# Side-Chain Replacements in a Two-Helix Minibinder Against a Plant NAD(P)-Binding Domain

The target was an NAD(P)-binding domain-containing protein from land plants (Embryophyta). The binder was a 65-residue minibinder.

Target sequence: MLIRPTSPSSMATATRVPLVPSSSSLLPLRQCHEHFLVNCFVTTTTLPEASTLSYLSSFPQNLRIAKKGFRRLSVVNKSAMVDLNPSTVLVTGAAGRTVPLFADWIMLMKAMFGYGFVPLFADWIMLMKAMFGYGFGQIVYRKLKERADQYGARGLVRTVESKEKIGGADDVFVGDIRDADSLVPAIQGIDALIILTSAVPKMKPGFDPSKGGRPEFYFENGAFPEQVDWIGQKNQIDAAKSAGVKQVVLVGSMGGTQPDNPLNNLGNGNILVWKRKAEQYLADSGLPYTIIRAGGLQDKEGGVRELLVGKDDELLQTETRTIARADVAEVCIQALQFEEAKFKALDLASKPEGTGTPTKDFKALFSKITTRF

Starting binder sequence: MGFISLEELEREARIIAKFDQIMKEALGEVEAIEKDPKLSEKEKHKAKEKVGAKRIRKSREAINE

A model of the two together, with the target as the first chain:
Amino acid sequence: MLIRPTSPSSMATATRVPLVPSSSSLLPLRQCHEHFLVNCFVTTTTLPEASTLSYLSSFPQNLRIAKKGFRRLSVVNKSAMVDLNPSTVLVTGAAGRTVPLFADWIMLMKAMFGYGFVPLFADWIMLMKAMFGYGFGQIVYRKLKERADQYGARGLVRTVESKEKIGGADDVFVGDIRDADSLVPAIQGIDALIILTSAVPKMKPGFDPSKGGRPEFYFENGAFPEQVDWIGQKNQIDAAKSAGVKQVVLVGSMGGTQPDNPLNNLGNGNILVWKRKAEQYLADSGLPYTIIRAGGLQDKEGGVRELLVGKDDELLQTETRTIARADVAEVCIQALQFEEAKFKALDLASKPEGTGTPTKDFKALFSKITTRF
Amino acid sequence: MGFISLEELEREARIIAKFDQIMKEALGEVEAIEKDPKLSEKEKHKAKEKVGAKRIRKSREAINE
């Protein structure tokens, strides 16, 4: 028996059992399910033609048709405007999480249950998407791609595997923020940098959810917050300065004014201390910057909640301490458009859905910011 | 995970740990089915389909906790 104990972090190694049953007579079923799986894994740049048309329709302007009245053409052109020299925006941390996990679990399911259980894999894919969603960086990258008339998106991921898992486009670069030289190819020629990189805690093995208690976490050697959230962010800021980048958006976390905040005990990493050090370095850099200190991130729909701006961790004393990843992503991109966001630091959270009025005026939102740090 | 909420991190870890337990249980059930000399190949296939359906149900329950 070649059964292997698996943990979430080691599921890929459990696939050493080689055989999925090969059968050419299953081609119609396999082709149908493989087509579905490819669409689930491909995030933006290799979308089907229908998705391409949907992208164009989100710019409600057919540039070749408007011949009447230049002011009307101008309004339609603004809605669907094609900027021949769009601003180039690099997003670091673009892979985020989750899509690579689907591939590993699909391979394990095939090995355990054979090819005849392929319909059940679609249900697993739907559950995984519902639970994990897209990573934060993938959301920002996709939102930029949806605005191609304004922005040329670039992504930075750590590995070739992560690049392939998010579509493998030529605008996705491989580099490690802890290695300053690895950033150079990605950062040359960009106009703006959005920093979403963070140390990633891992769950200690052996947690049993049926026994109660809380999972424990650790950081891998060389991947502590000091290396990633401080040195890695510093390297990005230095590279941005050397490349003449016009604006840096740094996403941090609320809690940095609280030395005893429980997040600092996570993996004994003092993560908020190192995040705040990088924020100070950015604020002192001379670069135009926007520091966004997000509340607890959630995998919820964006655009349906009122957003709250605060300072000095004051929102942590309220009931409004969380925010959807998609809402933070939108604020990151909107910060690129408004002078009111430059040389500013804000705490960011949201009201529960159904309370208040969903935020749509981001100039007004940024105008509420009272602090540079 | 680009950004940390401790509550979300713990929730995700619990769900992952539950999925690992559900997977281990299903693996044991499939092994027992494969080794059962009383089952025909058609009966083994049907029994494994039930294991798969149970896994999906348990996984949905784990997400909703």

The target's site was mostly greasy. Its helices offered W105, L108, M109, M112, F113, L120, W124, L127, M128, M131 and F132, and its loops added P201, M203, F207, P209, P215 and F217. Charge was sparser: R97 and R214 were positive, D208 and D299 negative. The binder lay across this surface with two helices. Helix 1 supplied most of the contacts, while helix 2 covered the area around the target's F113, F117, W124 and L127.

Every structure and ranking below came from a structure prediction model, and none has been checked by experiment.

## E10S/R60L

This variant paired E10S in helix 1 with R60L in helix 2, and it was predicted to be strongly damaging. In the incumbent, binder E10 formed a salt bridge with target R214 and touched P215, while binder R60 lay against L127. The variant's interface could not be modelled with confidence. Serine is uncharged and much shorter than glutamate, which may have left this edge uncovered, but R60L changed too, so neither replacement can be blamed alone.

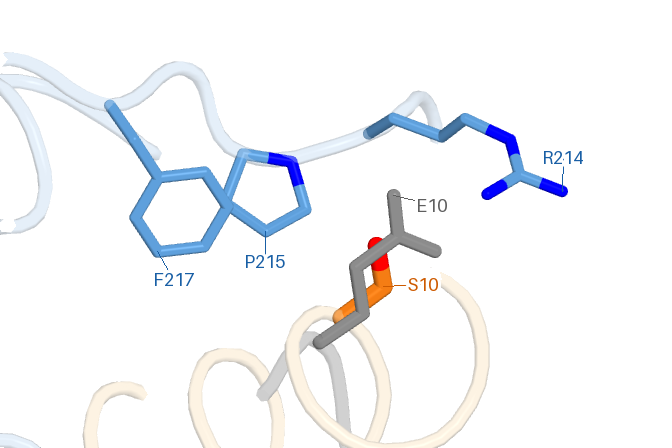
Close-up of E10S, with the old side chain in gray, the new one in orange and the target's R214, P215 and F217 in blue. Throughout, dashed lines are the polar contacts of just the one model drawn; only those that persist from model to model count as bonds in the text.

## I16M/K18M/M23K/R55M

Three helix 1 replacements (I16M, K18M, M23K) joined R55M in helix 2. The set was predicted to be tolerated, ranking level with the incumbent, which stayed in place. Binder M16 still met target F132, and M18 still met P209. K23 touched W105 and L108 where methionine had touched L108 and M109, and M55 exchanged W124 for W105 while keeping M109. All four new side chains are long, which probably let them maintain coverage.

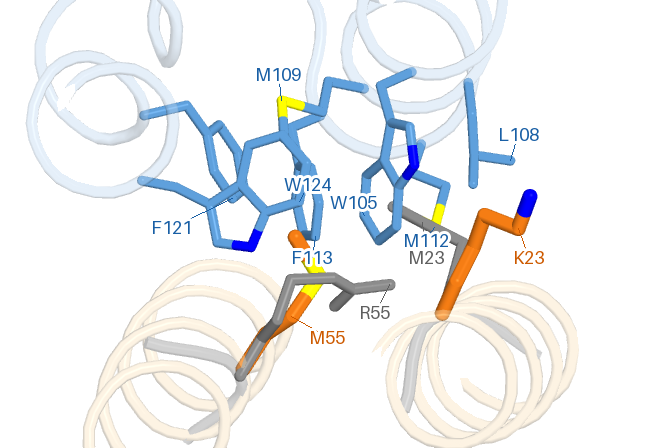
Close-up of M23K and R55M beside the target's W105, L108, M109, M112 and W124.

## R14A/I56S

R14A in helix 1 and I56S in helix 2 together underperformed the incumbent in silico. Binder R14 had rested on target F207 and hydrogen-bonded to the backbone of G213, and binder I56 had covered W124. The variant gave no trustworthy interface to compare. Alanine is too short to reach as far as arginine, a likely part of the loss, though I56S may have contributed.

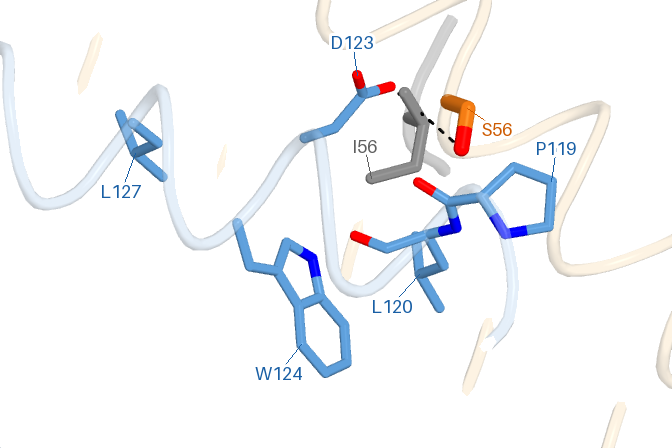
Close-up of I56S beside the target's L120, D123, W124 and L127.

## I4Q/S59Q

I4Q, near the start of helix 1, and S59Q, in helix 2, together outperformed the incumbent in silico. Both were carried forward. Position 4 only grazed target L263 before and after. At position 59, serine had merely touched W124, whereas glutamine hydrogen-bonded to it. That longer, polar side chain may explain the gain, but the two replacements were never separated. Elsewhere, binder I16 gained contacts with P100 and W105, and D20 gained one with L101.

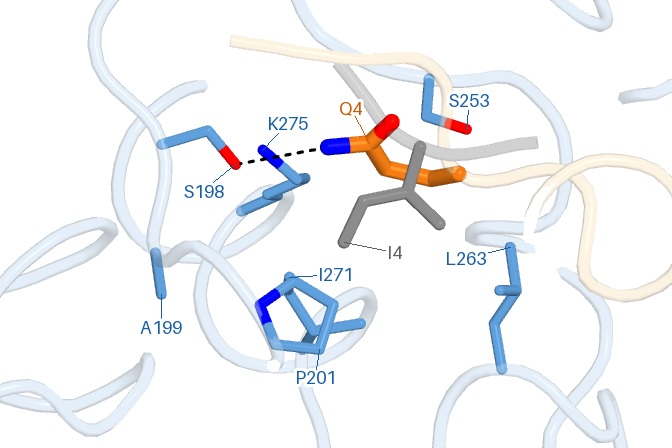
Close-up of I4Q beside the target's S198, P201, S253, L263 and K275.

## F3Y/E12R/F19L/E49D

F3Y, E12R and F19L in helix 1, with E49D in helix 2, were predicted to be severely damaging as a set. In the incumbent, binder F3 met target L297, E12 formed a salt bridge with R97, F19 sat among W105, M128 and F132, and E49 touched F117. No reliable interface was predicted for the variant. E12R would place positive charge near R97, a plausible source of repulsion, but any of the four could have contributed.

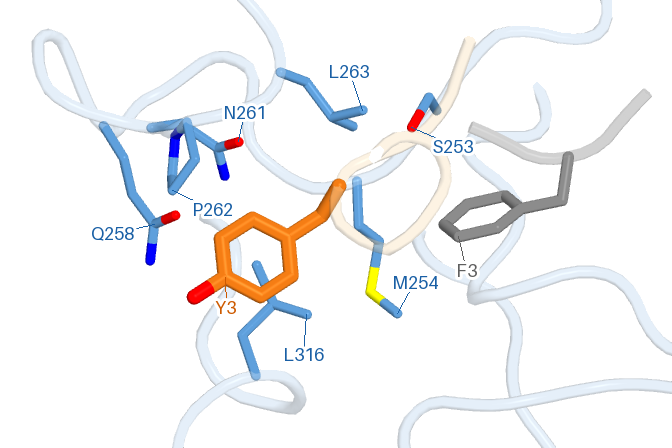
Close-up of F3Y, with the variant laid onto the earlier design's pose, beside the target's S253, P262, L263 and L316.

## A17V/Q21R/E34D/A62V

A17V, Q21R and E34D in helix 1 and A62V in helix 2 were predicted to be tolerated together, with no real change in rank. The incumbent stayed. Binder V17 kept target P209 but exchanged F207 for M203. Q21 had hydrogen-bonded to D208, and R21 formed a salt bridge with it instead. Opposite charges suit each other, which may be why this swap did no visible harm. Positions 34 and 62 had no lasting contact in either design.

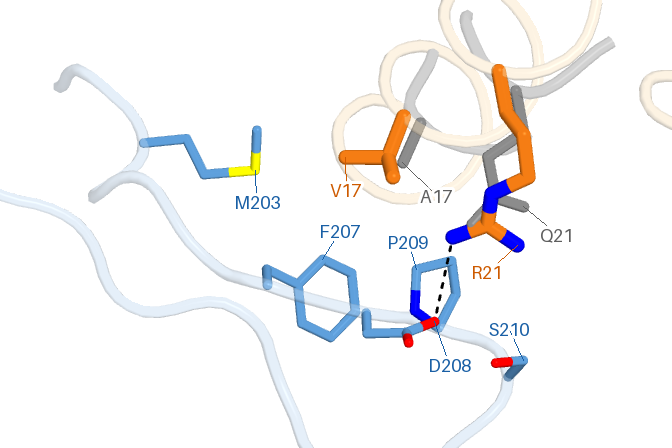
Close-up of A17V and Q21R beside the target's M203, F207, D208 and P209.

## A13Q/F19Y/H45F/G52D

A13Q and F19Y in helix 1, with H45F and G52D in helix 2, made a variant that underperformed the incumbent by a wide margin in silico. Binder A13 had nestled against target M203, P215 and F217, F19 against W105, M128 and F132, and H45 against F117, while G52 lay lightly near F113 and L120. The new interface was not confidently predicted. Several replacements brought polarity or charge to greasy surroundings, a probable but unseparated cause.

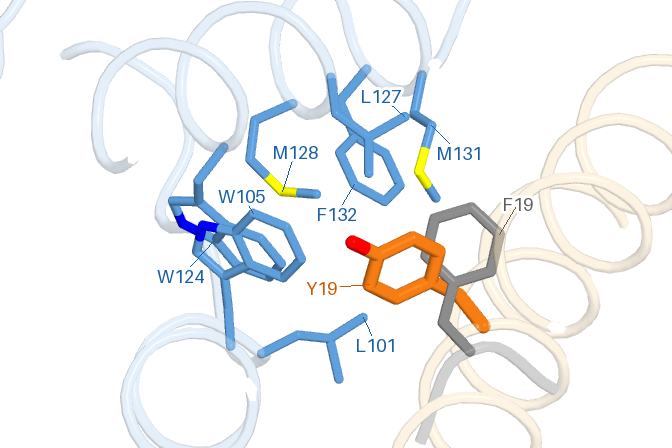
Close-up of F19Y beside the target's W105, W124, M128, M131 and F132.

## K35N/A53K/R55M/E65Q

K35N in helix 1, A53K and R55M in helix 2, and E65Q in the tail were predicted to be highly advantageous together. This variant became the incumbent, adding its four replacements to I4Q/S59Q. The contacts scarcely explain so large a gain. Position 55 met target M109 before and after, K53 only grazed L120, as alanine had, and positions 35 and 65 had no lasting contact. Binder M23 did gain a contact with W124. Credit belongs to the set, not to any one member.

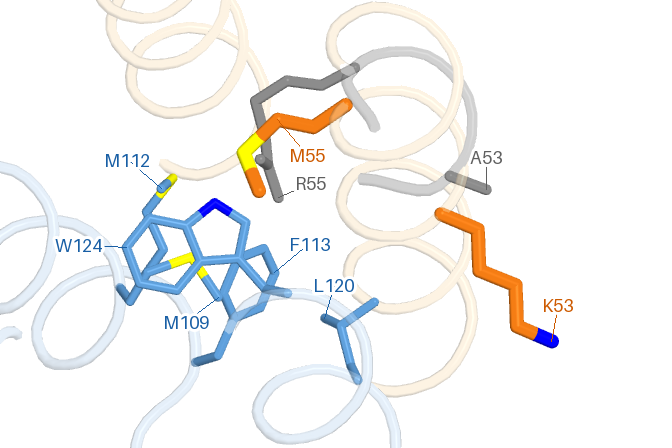
Close-up of R55M and A53K beside the target's M109, M112, F113, L120 and W124.

## A17F/F19Q/G52Q/K53L

A17F and F19Q in helix 1, with G52Q and K53L in helix 2, were predicted to be severely damaging, and the binder settled differently on the target. F17 added D208 to the contacts with F207 and P209, and Q52 reached F113 and W124. Q19, however, lost W105, M128 and F132, keeping only a faint contact with M131. A polar amide is a poor substitute for an aromatic ring in that greasy pocket, which probably contributed.

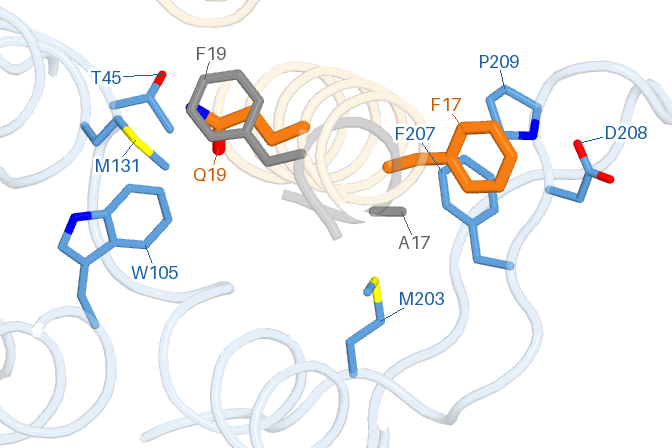
Close-up of F19Q and A17F beside the target's W105, M131, F207, D208 and P209.

## D20R/E31V/E34K/K48Q

D20R, E31V and E34K in helix 1, with K48Q in helix 2, underperformed badly in silico. R20 still touched target W105 but lost aspartate's hydrogen bond to it and the contact with L101. V31 lost L26. K34 gained a hydrogen bond to the backbone of A111, while Q48 kept the one to M112's backbone but lost F113. Reversing the charge at position 20 may have hurt, though the bundle hides its share.

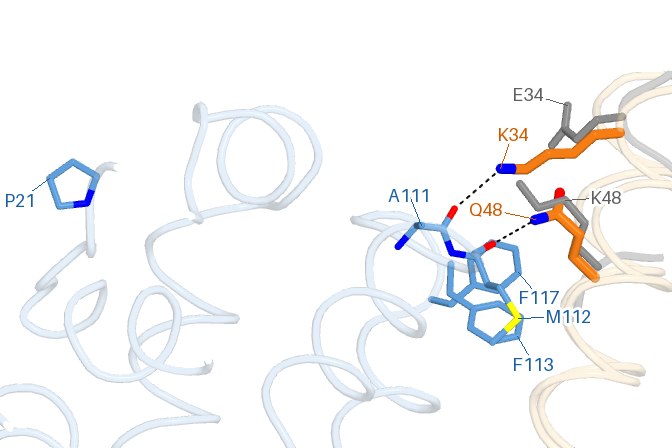
Close-up of K48Q and E34K beside the target's A111, M112, F113 and F117.

## L9R/E12S/E34D/E49Q

L9R, E12S and E34D in helix 1, with E49Q in helix 2, were predicted to be strongly damaging. R9 still touched target P201 and L266 but lost F217. S12 gave up the salt bridge with R97 and only brushed M131. Q49 gained a hydrogen bond to the backbone of G116, which evidently did not compensate. Placing a charged arginine where leucine had met greasy residues is a likely contributor, alongside E12S.

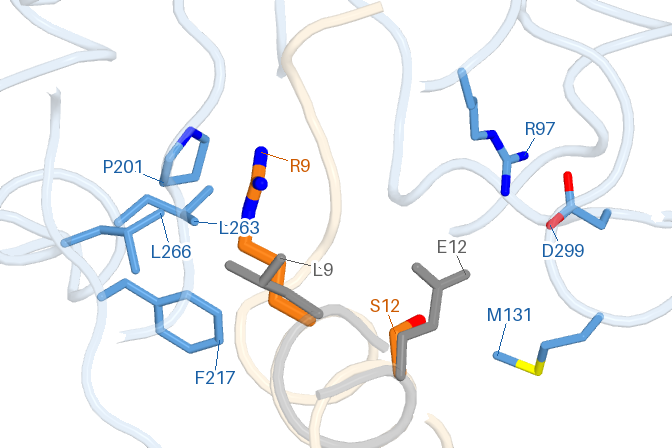
Close-up of L9R and E12S beside the target's R97, P201, F217, L266 and D299.

## K18R/V30A/E31S/K48E

K18R, V30A and E31S in helix 1, with K48E in helix 2, were predicted to be severely damaging, and the binding pose moved. R18 made only slight contact with target P209. A30 lost M112 and F113, S31 lost L26, and E48 lost both its hydrogen bond to M112's backbone and its contact with F113. Shrinking valine to alanine probably uncovered part of the greasy surface, but four replacements acted at once.

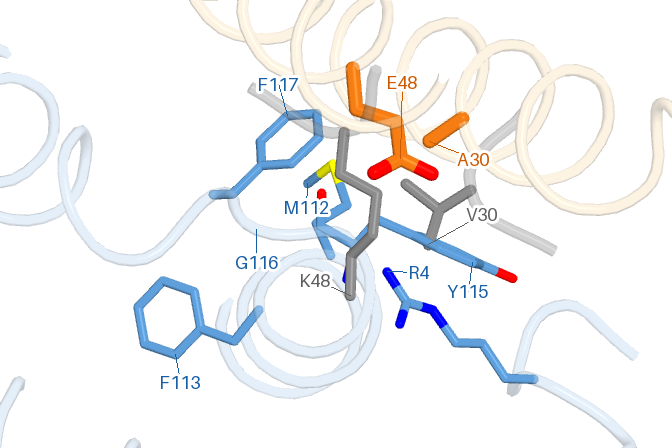
Close-up of K48E and V30A beside the target's M112, F113, Y115, G116 and F117.

## K24R/K48W/E49L/G52I

K24R in helix 1 and K48W, E49L and G52I in helix 2 underperformed by a large margin in silico, again with a displaced binder. W48 met target A111, Y115 and F117 but lost lysine's hydrogen bond to M112's backbone. L49 settled on F117, and I52 on M112 and L120. Binder F19 lost W105 and F132. Added bulk in helix 2 may have pushed the binder out of place, so more local contact did not mean a better design.

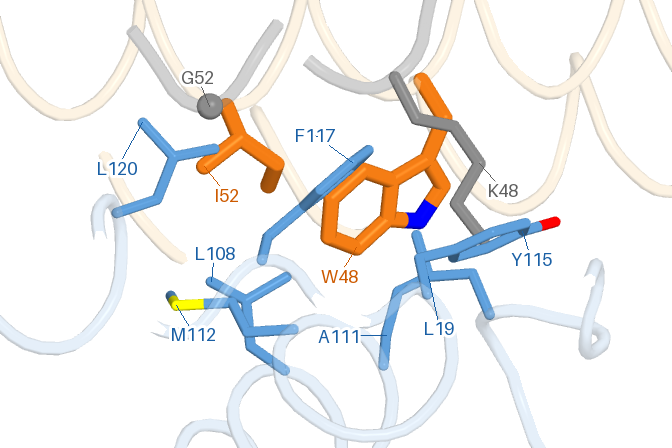
Close-up of K48W and G52I beside the target's A111, M112, Y115, F117 and L120.

## Q4Y/E10M/E31F/E49N

Q4Y, E10M and E31F in helix 1, with E49N in helix 2, were predicted to be tolerated, about level with the incumbent, which was kept. Y4 gained target S253 and L263. M10 lost the salt bridge with R214 but held P215 and added F217, F31 lost L26, and N49 rested on F117. Methionine's greasy contacts may have offset the missing charge pair.

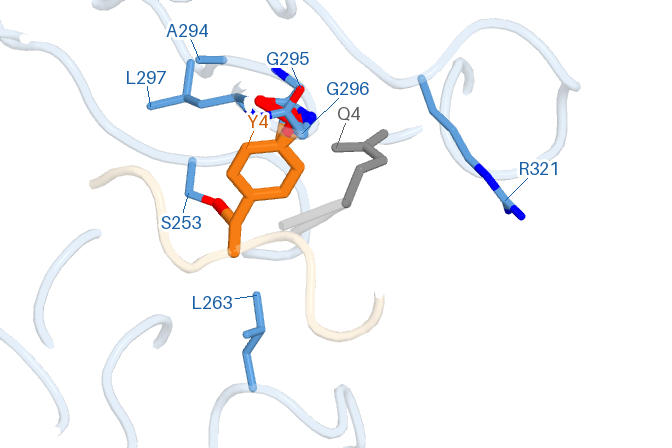
Close-up of Q4Y, with the old binder laid onto the new pose, beside the target's S253, L263, G296 and L297.

## Q4F/I16P/L27K/R60Y

Q4F, I16P and L27K in helix 1, with R60Y in helix 2, underperformed in silico, and the binder shifted. F4 gained many contacts, including target S253, K275 and L297. P16 kept only W105, losing P100, L101 and F132. K27 still met M112, and Y60 still met L127. Binder E12 left R97 to form a salt bridge with R325. Proline's smaller side chain probably covered less of the surface at position 16, though the shift blurs any single cause.

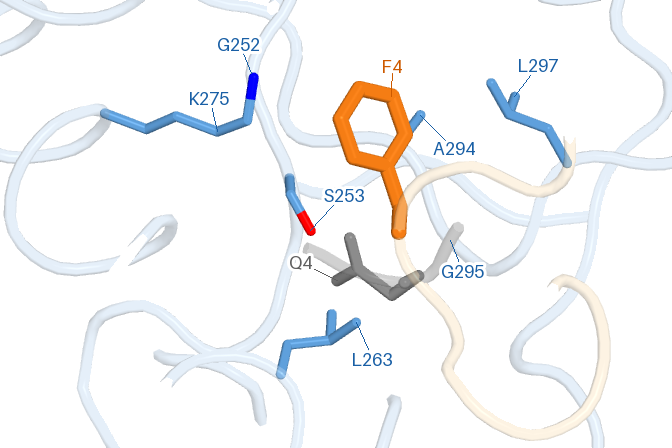
Close-up of Q4F, with the old binder laid onto the new pose, beside the target's S253, L263, K275, A294 and L297.

## R14A/K18L/M23G/E49F

R14A, K18L and M23G in helix 1, with E49F in helix 2, were predicted to be strongly damaging. A14 lost the hydrogen bond to G213's backbone and only skimmed target F207 and P209. L18 kept P209, and F49 gained firmer contact with F117 and L120. G23 gave up W105, M109 and W124. Glycine has no side chain to fill that space, a likely contributor alongside R14A.

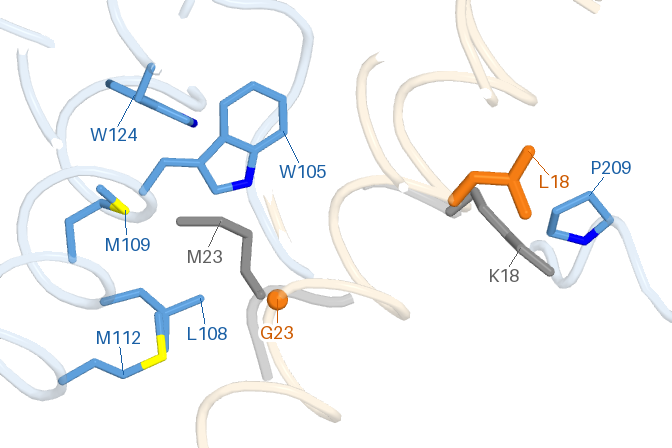
Close-up of M23G and K18L beside the target's W105, L108, M109, W124 and P209.

## The resulting design

The best design was the K35N/A53K/R55M/E65Q variant, which also carried I4Q/S59Q. It was predicted to be far better than the starting binder, with a confidently modelled interface.

Final binder sequence: MGFQSLEELEREARIIAKFDQIMKEALGEVEAIENDPKLSEKEKHKAKEKVGKKMIRKQREAINQ

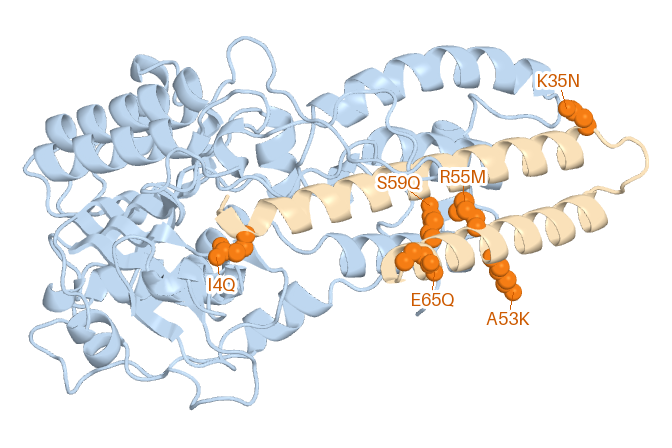
The whole final complex, with the target in pale blue, the binder in pale orange and the side chains that differ from the start as orange spheres.

## What this target wants from a binder

The predictions favor a greasy, well-fitted helix 1. Binder L9 and A13 suited the area around target P201, M203 and F217, and F19 suited W105, M128 and F132. Leucine, tyrosine and glutamine at position 19 all appeared in strongly damaging sets, so phenylalanine is the safest choice. Positions 16 and 23 seem to need reach: methionine at 16 and lysine at 23 were tolerated, while proline and glycine appeared in losing sets. Valine at 30 is worth keeping for M112 and F113.

Polar partners should match the target. Glutamate at 12 faces R97, and both replacements tried there fell in strongly damaging sets. Position 21 can address D208 as glutamine or arginine. Arginine at 14 looks valuable, since alanine lost in both sets that contained it. The E10–R214 salt bridge seems less essential, because methionine was tolerated there.

In helix 2, the predictions favor lysine at 48, glycine at 52, methionine at 55 and glutamine at 59. Position 55's benefit is unproven on its own, and its contacts do not explain it. Best avoided are charge or polarity in the greasy pockets, lost side-chain reach, and extra bulk around positions 48 to 52. Because replacements were always made in groups, these are leanings to test one at a time, not settled rules.